Client: The target is a rhodanese domain-containing protein from Dikarya, possibly just one domain of it: MANVSDLKYITVATLREWLKKGKSASNDKFAIVDVRDSDYAGGHIKGCLHFPSGNFYNSLSELKDTLVQRNARDVVIHCAMSQSRAPKAALTFMKETAGLEHPFRVWVLKGGFTKWVMEYGEDSEVTEDYDRRFWDDDY

The starting minibinder is: MNSFKKRFFKDLVKVLKKIYPNLSEEEIFEELKKLFEENEDFGFYLELTEIMKKEASEEIYEEFEKVFDRY

Predicted structure:
Amino acid sequence: MANVSDLKYITVATLREWLKKGKSASNDKFAIVDVRDSDYAGGHIKGCLHFPSGNFYNSLSELKDTLVQRNARDVVIHCAMSQSRAPKAALTFMKETAGLEHPFRVWVLKGGFTKWVMEYGEDSEVTEDYDRRFWDDDY
Amino acid sequence: MNSFKKRFFKDLVKVLKKIYPNLSEEEIFEELKKLFEENEDFGFYLELTEIMKKEASEEIYEEFEKVFDRY
């Protein structure tokens, strides 16, 4: 059974390197799953799949099928800050995919999209639909 | 601290103020910041959840969960 000690984290720097190389550290295909809900705005990581956390459990069959179809072995899950929604989604995903013939390595993106956008928001090679005004304090 | 993270902490302070009305918002903020720095990632949420289970009414607990659902 998946528990908190099974959670693994990936940094934004490492994920950026995976995007640039087109493969994970294990030389496998990977996918990025953004679980933001109504706060899915101001940009997103290039190529991410959007599976809102509020319906995540009910979407698991669809997500799993997409990942299998893409032959993705590494799955990076994130929300805005990766403090609650993404870890919960990761635990749910690990629990519901345990024992499948297509095993997954699951990662939570440390710092979530807010960390990503502060570091790489303006890099269009890795960030799509960036909106600087969404992230500015005083615009 | 960026504006998004500041809003996150301000929202949490509002919830905790309902549990601890005799503490100032500044005192609550400093304790939350310390807890955040001492705990990695999901650990911060889990520590707060333990506090909420012991101290919060059902309604306040739901409010706490809604804060984390926005961030």

Consultant: Every structure and binding outcome here is a prediction, with nothing measured.

Client: What do Phe4→Ala and Tyr45→Glu do to the binder?

Consultant: The mutant ranks far worse and cannot be placed reliably on the target. Alanine removes a ring lying against target Ala80, Met81, Thr114 and Trp135, while glutamate replaces one that touches target Ser84 and hydrogen-bonds to Lys88. Either loss could be responsible.

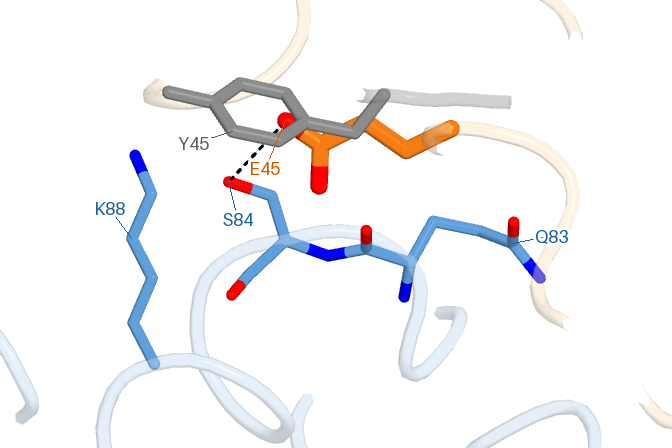
Tyr45→Glu beside target Gln83, Ser84 and Lys88, with the old side chain gray, the new one orange and target residues blue. Dashes in these pictures mark polar contacts in a single prediction; the text counts only contacts that most of the models share.

Client: And Phe4→Tyr with Lys33→Val?

Consultant: Predicted affinity rises, making this the parent. Tyrosine keeps the same target neighbors as phenylalanine, and position 33 has no lasting contact either way. Target Asp137 trades a hydrogen bond with binder Ser3 for a salt bridge with binder Arg7. Neither substitution can take sole credit.

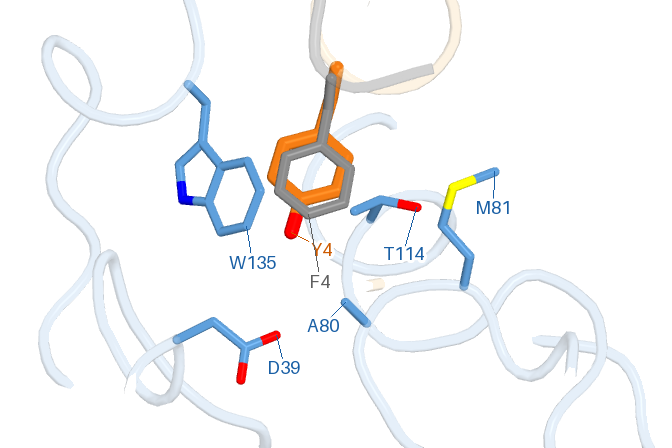
Phe4→Tyr with target Asp39, Ala80, Met81, Thr114 and Trp135.

Client: What about Phe42→Leu and Glu65→Lys?

Consultant: That pair is predicted to be strongly deleterious. In the third helix, Phe42 spans target Val4, Leu7, Ser84, Pro87 and Lys88; the smaller leucine reaches only Val4 and Pro87. Lys65 loses the salt bridge to target Lys88 and may be repelled by its like charge.

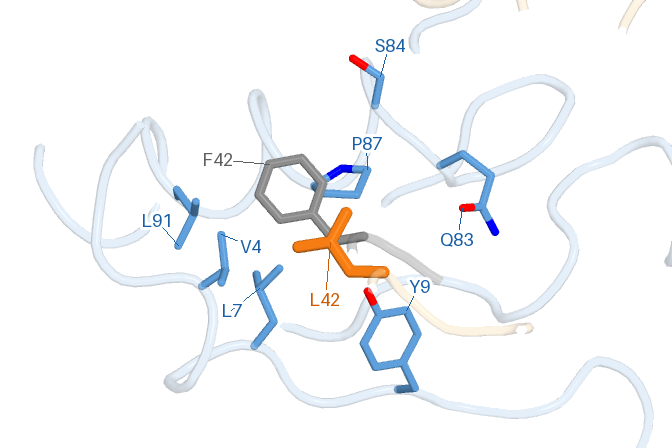
Phe42→Leu with target Val4, Leu7, Pro87 and neighbors.

Client: How do Tyr45→Arg and Phe68→Ile fare?

Consultant: This mutant is much less likely to bind, by the model, and has no dependable pose. Arginine brings positive charge where tyrosine bonded to target Lys88. Isoleucine, in the fourth helix, may fail to replace the flat ring against target Gln83 and Ser84.

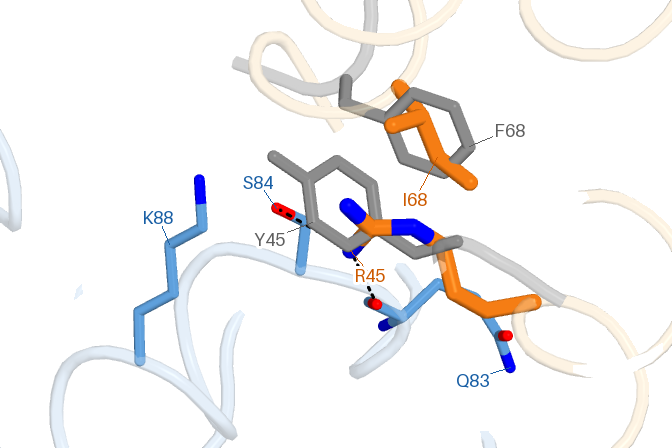
Tyr45→Arg and Phe68→Ile with target Gln83, Ser84 and Lys88.

Client: Suppose we combine Asn2→Leu, Ile28→Leu and Arg70→Lys?

Consultant: The combination is predicted to be neutral, so the parent stays. Neither new leucine holds the target, and lysine only grazes target Asp39 and Arg85, as arginine did. Binder Met1 gains hydrophobic contacts while binder Arg7 loses its salt bridge, perhaps an even trade.

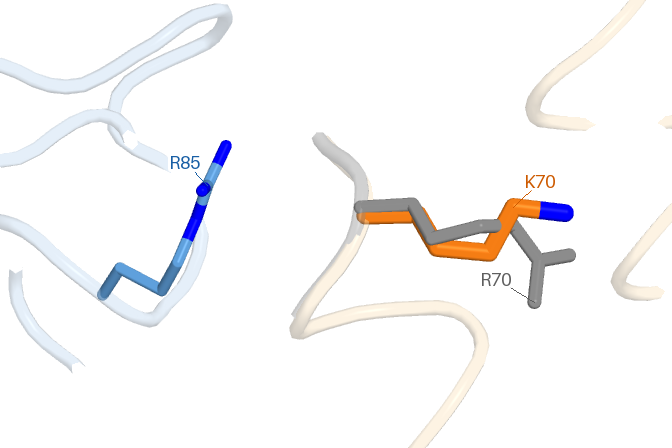
Arg70→Lys near target Arg85.

Client: And Asn2→Leu with Lys5→Ile and Phe36→Lys?

Consultant: This ranks better and becomes the parent. In the second helix, Lys36 hydrogen-bonds to target Gln83, where phenylalanine merely rested; a donor plausibly suits that polar amide. Binder Met1 settles against target Thr114, Val117 and Met118, though position 5 loses target Met81 and Leu2 makes no stable contact. The individual effects are inseparable.

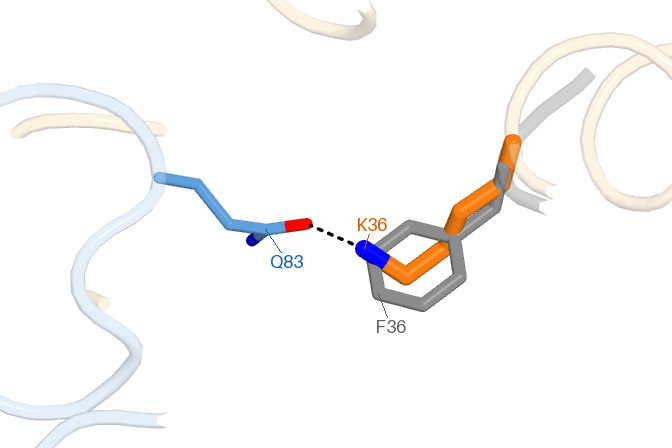
Phe36→Lys beside target Gln83.

Client: What happens with Phe44→Tyr, Phe68→Val and Tyr71→Leu?

Consultant: Predicted affinity falls sharply, with no trustworthy pose. Phe44 only brushes target Gln83, but Phe68 covers Gln83 and Ser84, and the terminal Tyr71 lies against target Met81, their backbones hydrogen-bonded. Smaller aliphatic side chains may leave that surface poorly covered.

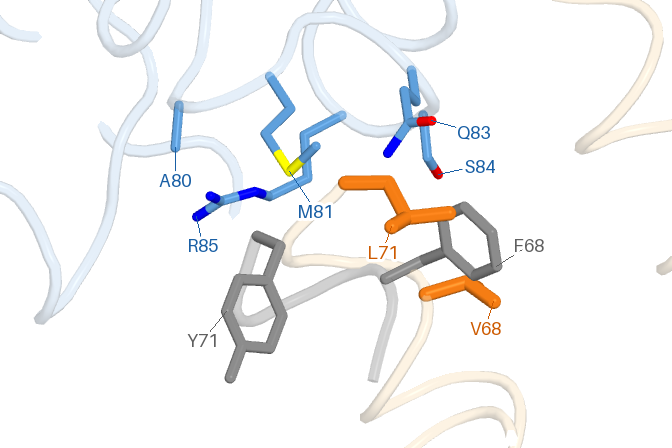
Tyr71→Leu and Phe68→Val overlaid on the parent's pose, with target Met81, Gln83, Ser84 and neighbors.

Client: How about Glu55→Tyr and Arg70→Lys?

Consultant: The mutant ranks about level with the parent, which is kept. Position 55 does not engage the target with either side chain, and Lys70 preserves the charge at a marginal contact.

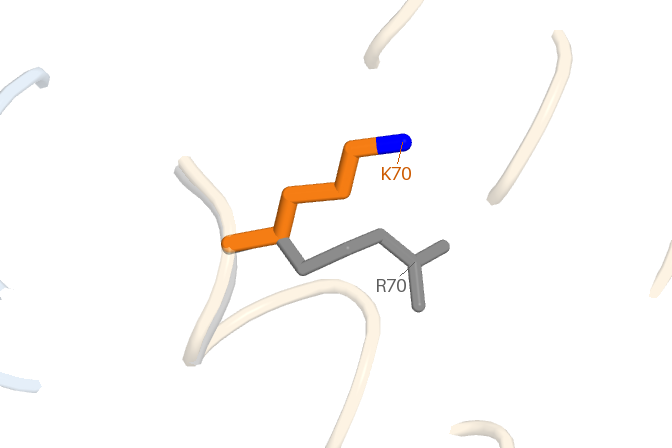
Arg70→Lys, with no target residue close enough to draw.

Client: What of Glu65→Asn, Phe68→Tyr and Asp69→Ser?

Consultant: Together they rank far worse. Uncharged asparagine forfeits the salt bridge to target Lys88, and Tyr68 keeps target Ser84 but loses Gln83. Ser69 still bonds to target Arg85 through its backbone. Removing acidic groups near this basic patch may contribute.

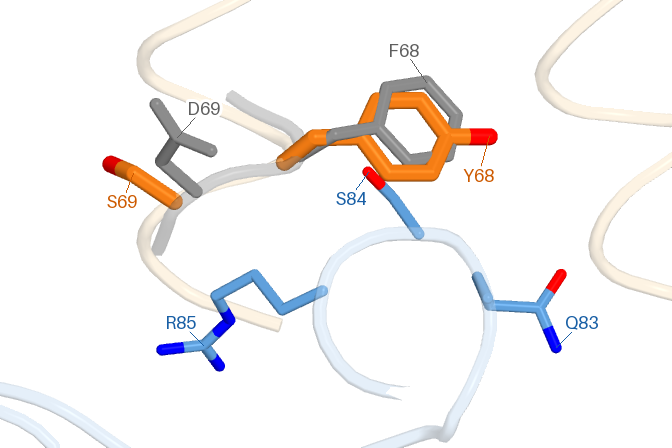
Phe68→Tyr and Asp69→Ser with target Gln83, Ser84 and Arg85.

Client: And Glu40→Ile plus Leu46→Val?

Consultant: Binding becomes much less likely, by the model. Isoleucine cannot maintain the salt bridge from this binder loop to target Lys110, and valine seems too short to reach target Val4 as leucine did.

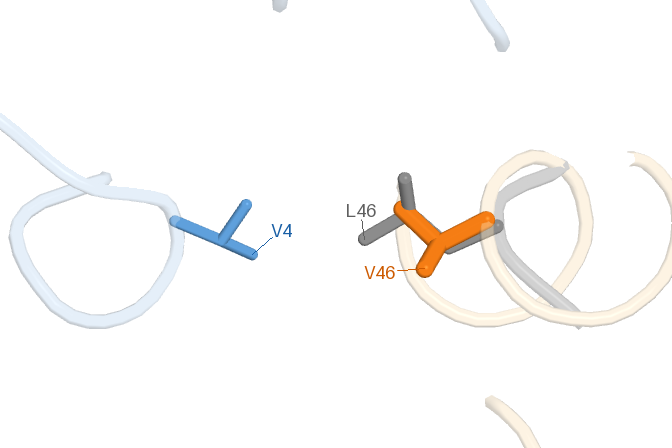
Leu46→Val near target Val4.

Client: What comes of Met1→Arg, Glu65→Met and Phe68→Ile?

Consultant: The set is predicted to be severely deleterious, leaving the pose uncertain. It puts a charge where Met1 meets the hydrophobic target residues Val117, Met118 and Trp135, removes the acid paired with target Lys88, and takes the ring from position 68. Any could matter.

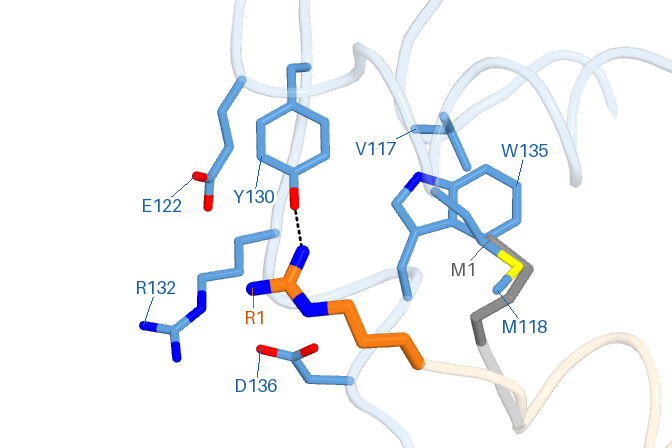
Met1→Arg with target Val117, Met118, Trp135 and neighbors.

Client: How about Ser3→Tyr and Tyr4→Leu in the first helix?

Consultant: Predicted affinity drops steeply. Leu4 retains target Thr114 but loses Ala80, Met81 and Trp135, suggesting that this site needs a broad ring. Tyr3 only skims the target's acidic tail, much as serine did.

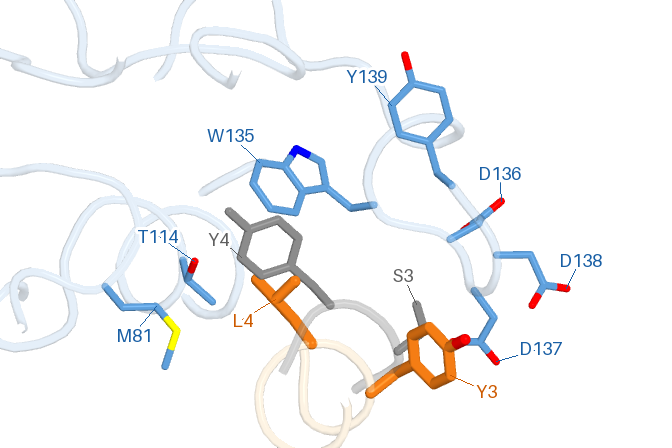
Tyr4→Leu and Ser3→Tyr with target Met81, Thr114, Trp135 and the adjoining tail.

Client: And Phe44→Leu, Phe68→Leu and Tyr71→Asp?

Consultant: These rank far worse, and no convincing pose emerges. Aromatic coverage of target Met81, Gln83 and Ser84 is stripped away, and a charged aspartate is probably a poor neighbor for methionine.

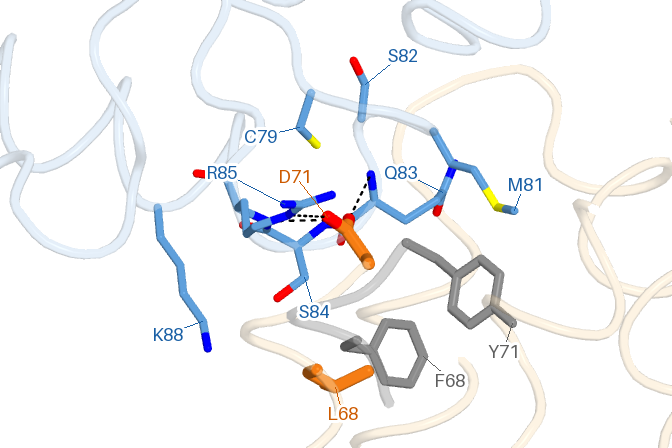
Tyr71→Asp and Phe68→Leu with target Met81, Gln83, Ser84 and neighbors.

Client: What do Met1→Ile and Asp69→Tyr give?

Consultant: The mutant is less likely to bind, by the model. Ile1 keeps most of methionine's contacts but loses target Thr114. Tyr69 retains the backbone bond to target Arg85 and adds a hydrogen bond to Asp37, which apparently does not compensate for the lost contact or lost charge.

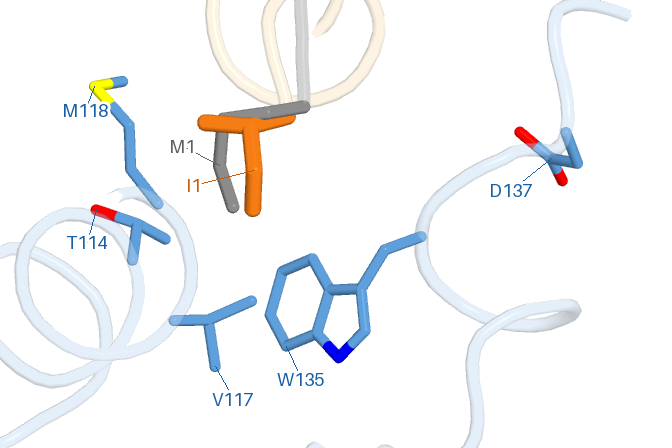
Met1→Ile with target Thr114, Val117, Met118, Trp135 and Asp137.

Client: What about Ile28→Leu with Glu47→Tyr?

Consultant: They are predicted to be beneficial and are carried into the parent. Neither position holds the target before or after, so their contacts cannot explain it. The effect may be indirect: binder Leu2 takes over target Met118 from Met1, and binder Ser3 gains hydrogen bonds to target Trp135 and Asp136.

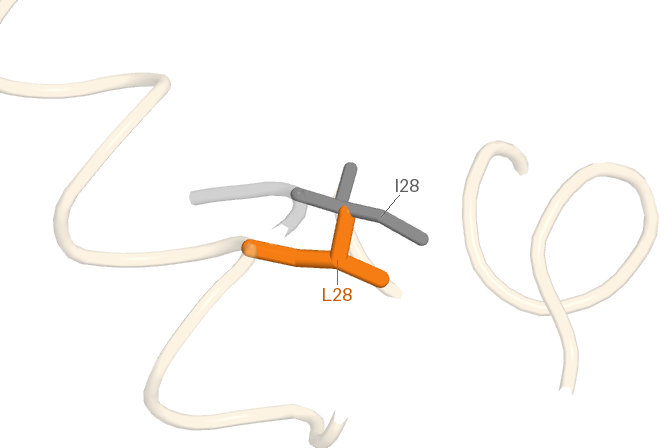
Ile28→Leu, with no target residue near enough to show.

Client: And Tyr4→Phe, Phe42→Tyr and Phe68→Tyr?

Consultant: Predicted affinity falls a long way. Phe4 keeps target Met81 and Trp135 but loses Ala80, Thr114 and Phe134, and binder Ser3 loses its new bonds. Tyr42 adds target Ser84 and Lys88, while Tyr68 preserves its contacts. A loosened first helix is plausible, though the added hydroxyls could also be costly.

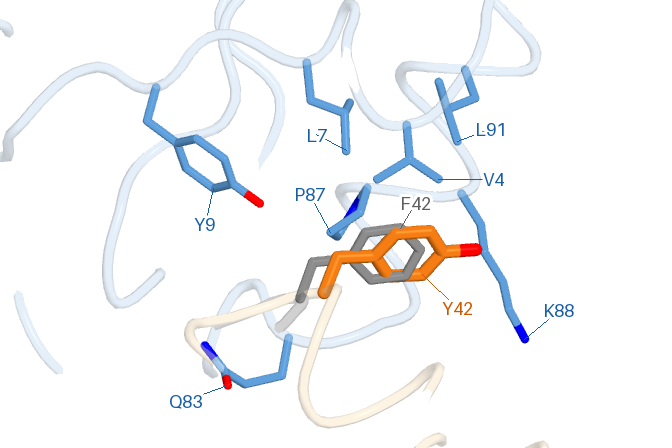
Phe42→Tyr with target Val4, Leu7, Pro87, Lys88, Leu91 and neighbors.

Client: How do Leu2→Ser and Ser3→Ala compare?

Consultant: They rank worse than the parent. Ser2 gives up leucine's contacts with target Met118 and Asp136. Ala3 only rests against target Asp137, lacking the hydroxyl that lets serine hydrogen-bond to Asp136, Asp137 and Asp138.

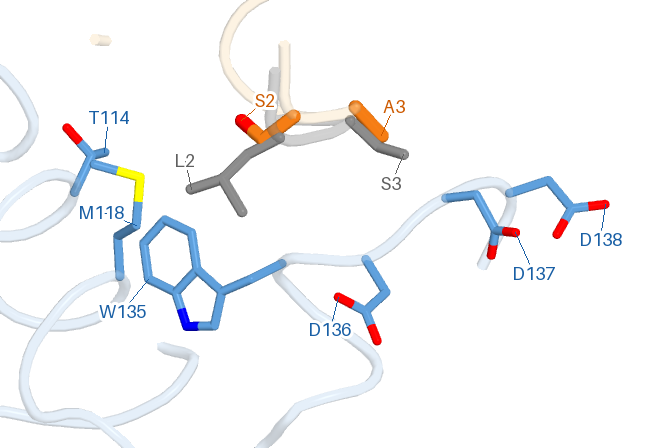
Ser3→Ala and Leu2→Ser with target Met118, Trp135, Asp136, Asp137 and neighbors.

Client: And Ser3→Trp with Leu46→Val?

Consultant: That mutant is predicted to be deleterious. Tryptophan bonds to the target backbone from Phe134 to Asp136, but gives up serine's bonds to the acidic side chains. Val46 again loses target Val4, so the cost may be shared.

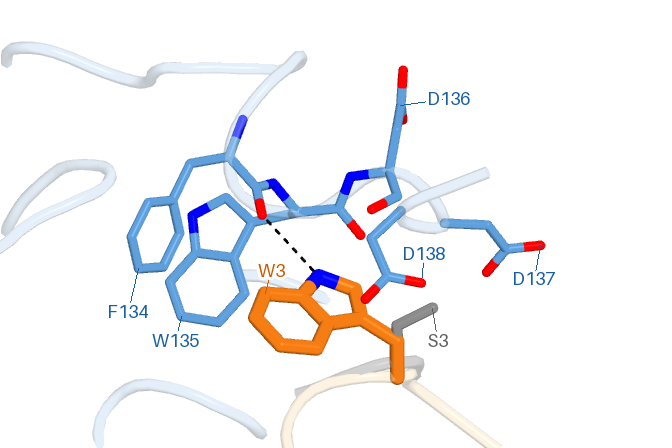
Ser3→Trp with target Phe134, Trp135, Asp136, Asp137 and Asp138.

Client: Which design comes out best overall?

Consultant: The parent carrying Asn2→Leu, Phe4→Tyr, Lys5→Ile, Ile28→Leu, Lys33→Val, Phe36→Lys and Glu47→Tyr. It ranks far better than the start, with a confidently predicted interface: MLSYIKRFFKDLVKVLKKIYPNLSEEELFEELVKLKEENEDFGFYLYLTEIMKKEASEEIYEEFEKVFDRY

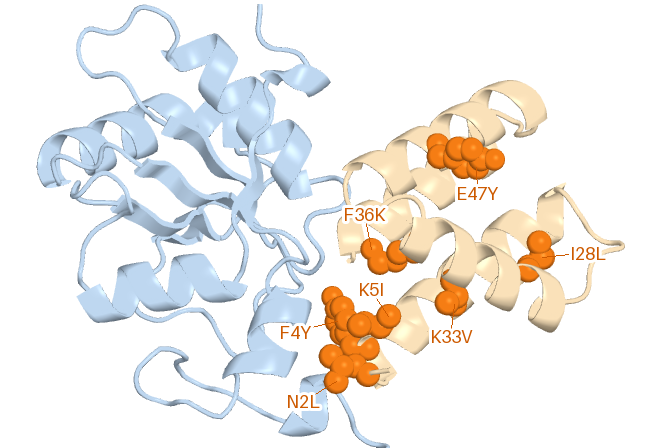
The final complex, target pale blue and binder pale orange, with side chains that differ from the start as orange spheres.

Client: So what does this target want from a binder?

Consultant: The predictions favor aromatic rings at the main contacts: binder Tyr4 against target Met81, Thr114 and Trp135; Phe42 against target Val4, Leu7, Pro87 and Leu91; and Tyr45, Phe68 and Tyr71 along the target stretch from Met81 to Lys88. Aliphatic residues fill the edges, with binder Leu2 and Ile5 at target Met118 and binder Leu46 at target Val4.

They also favor matched polar partners: acids at binder positions 40 and 65 for target Lys110 and Lys88, a donor at 36 for target Gln83, and a small hydroxyl at 3 for the acidic tail.

Avoid replacing those rings with non-aromatic residues, shortening Leu46, removing the paired acids or placing positive charge beside target Lys88. Even tyrosine at 68 appears only in mutants that rank far worse. Because substitutions always come in groups, these preferences remain inferences about each position.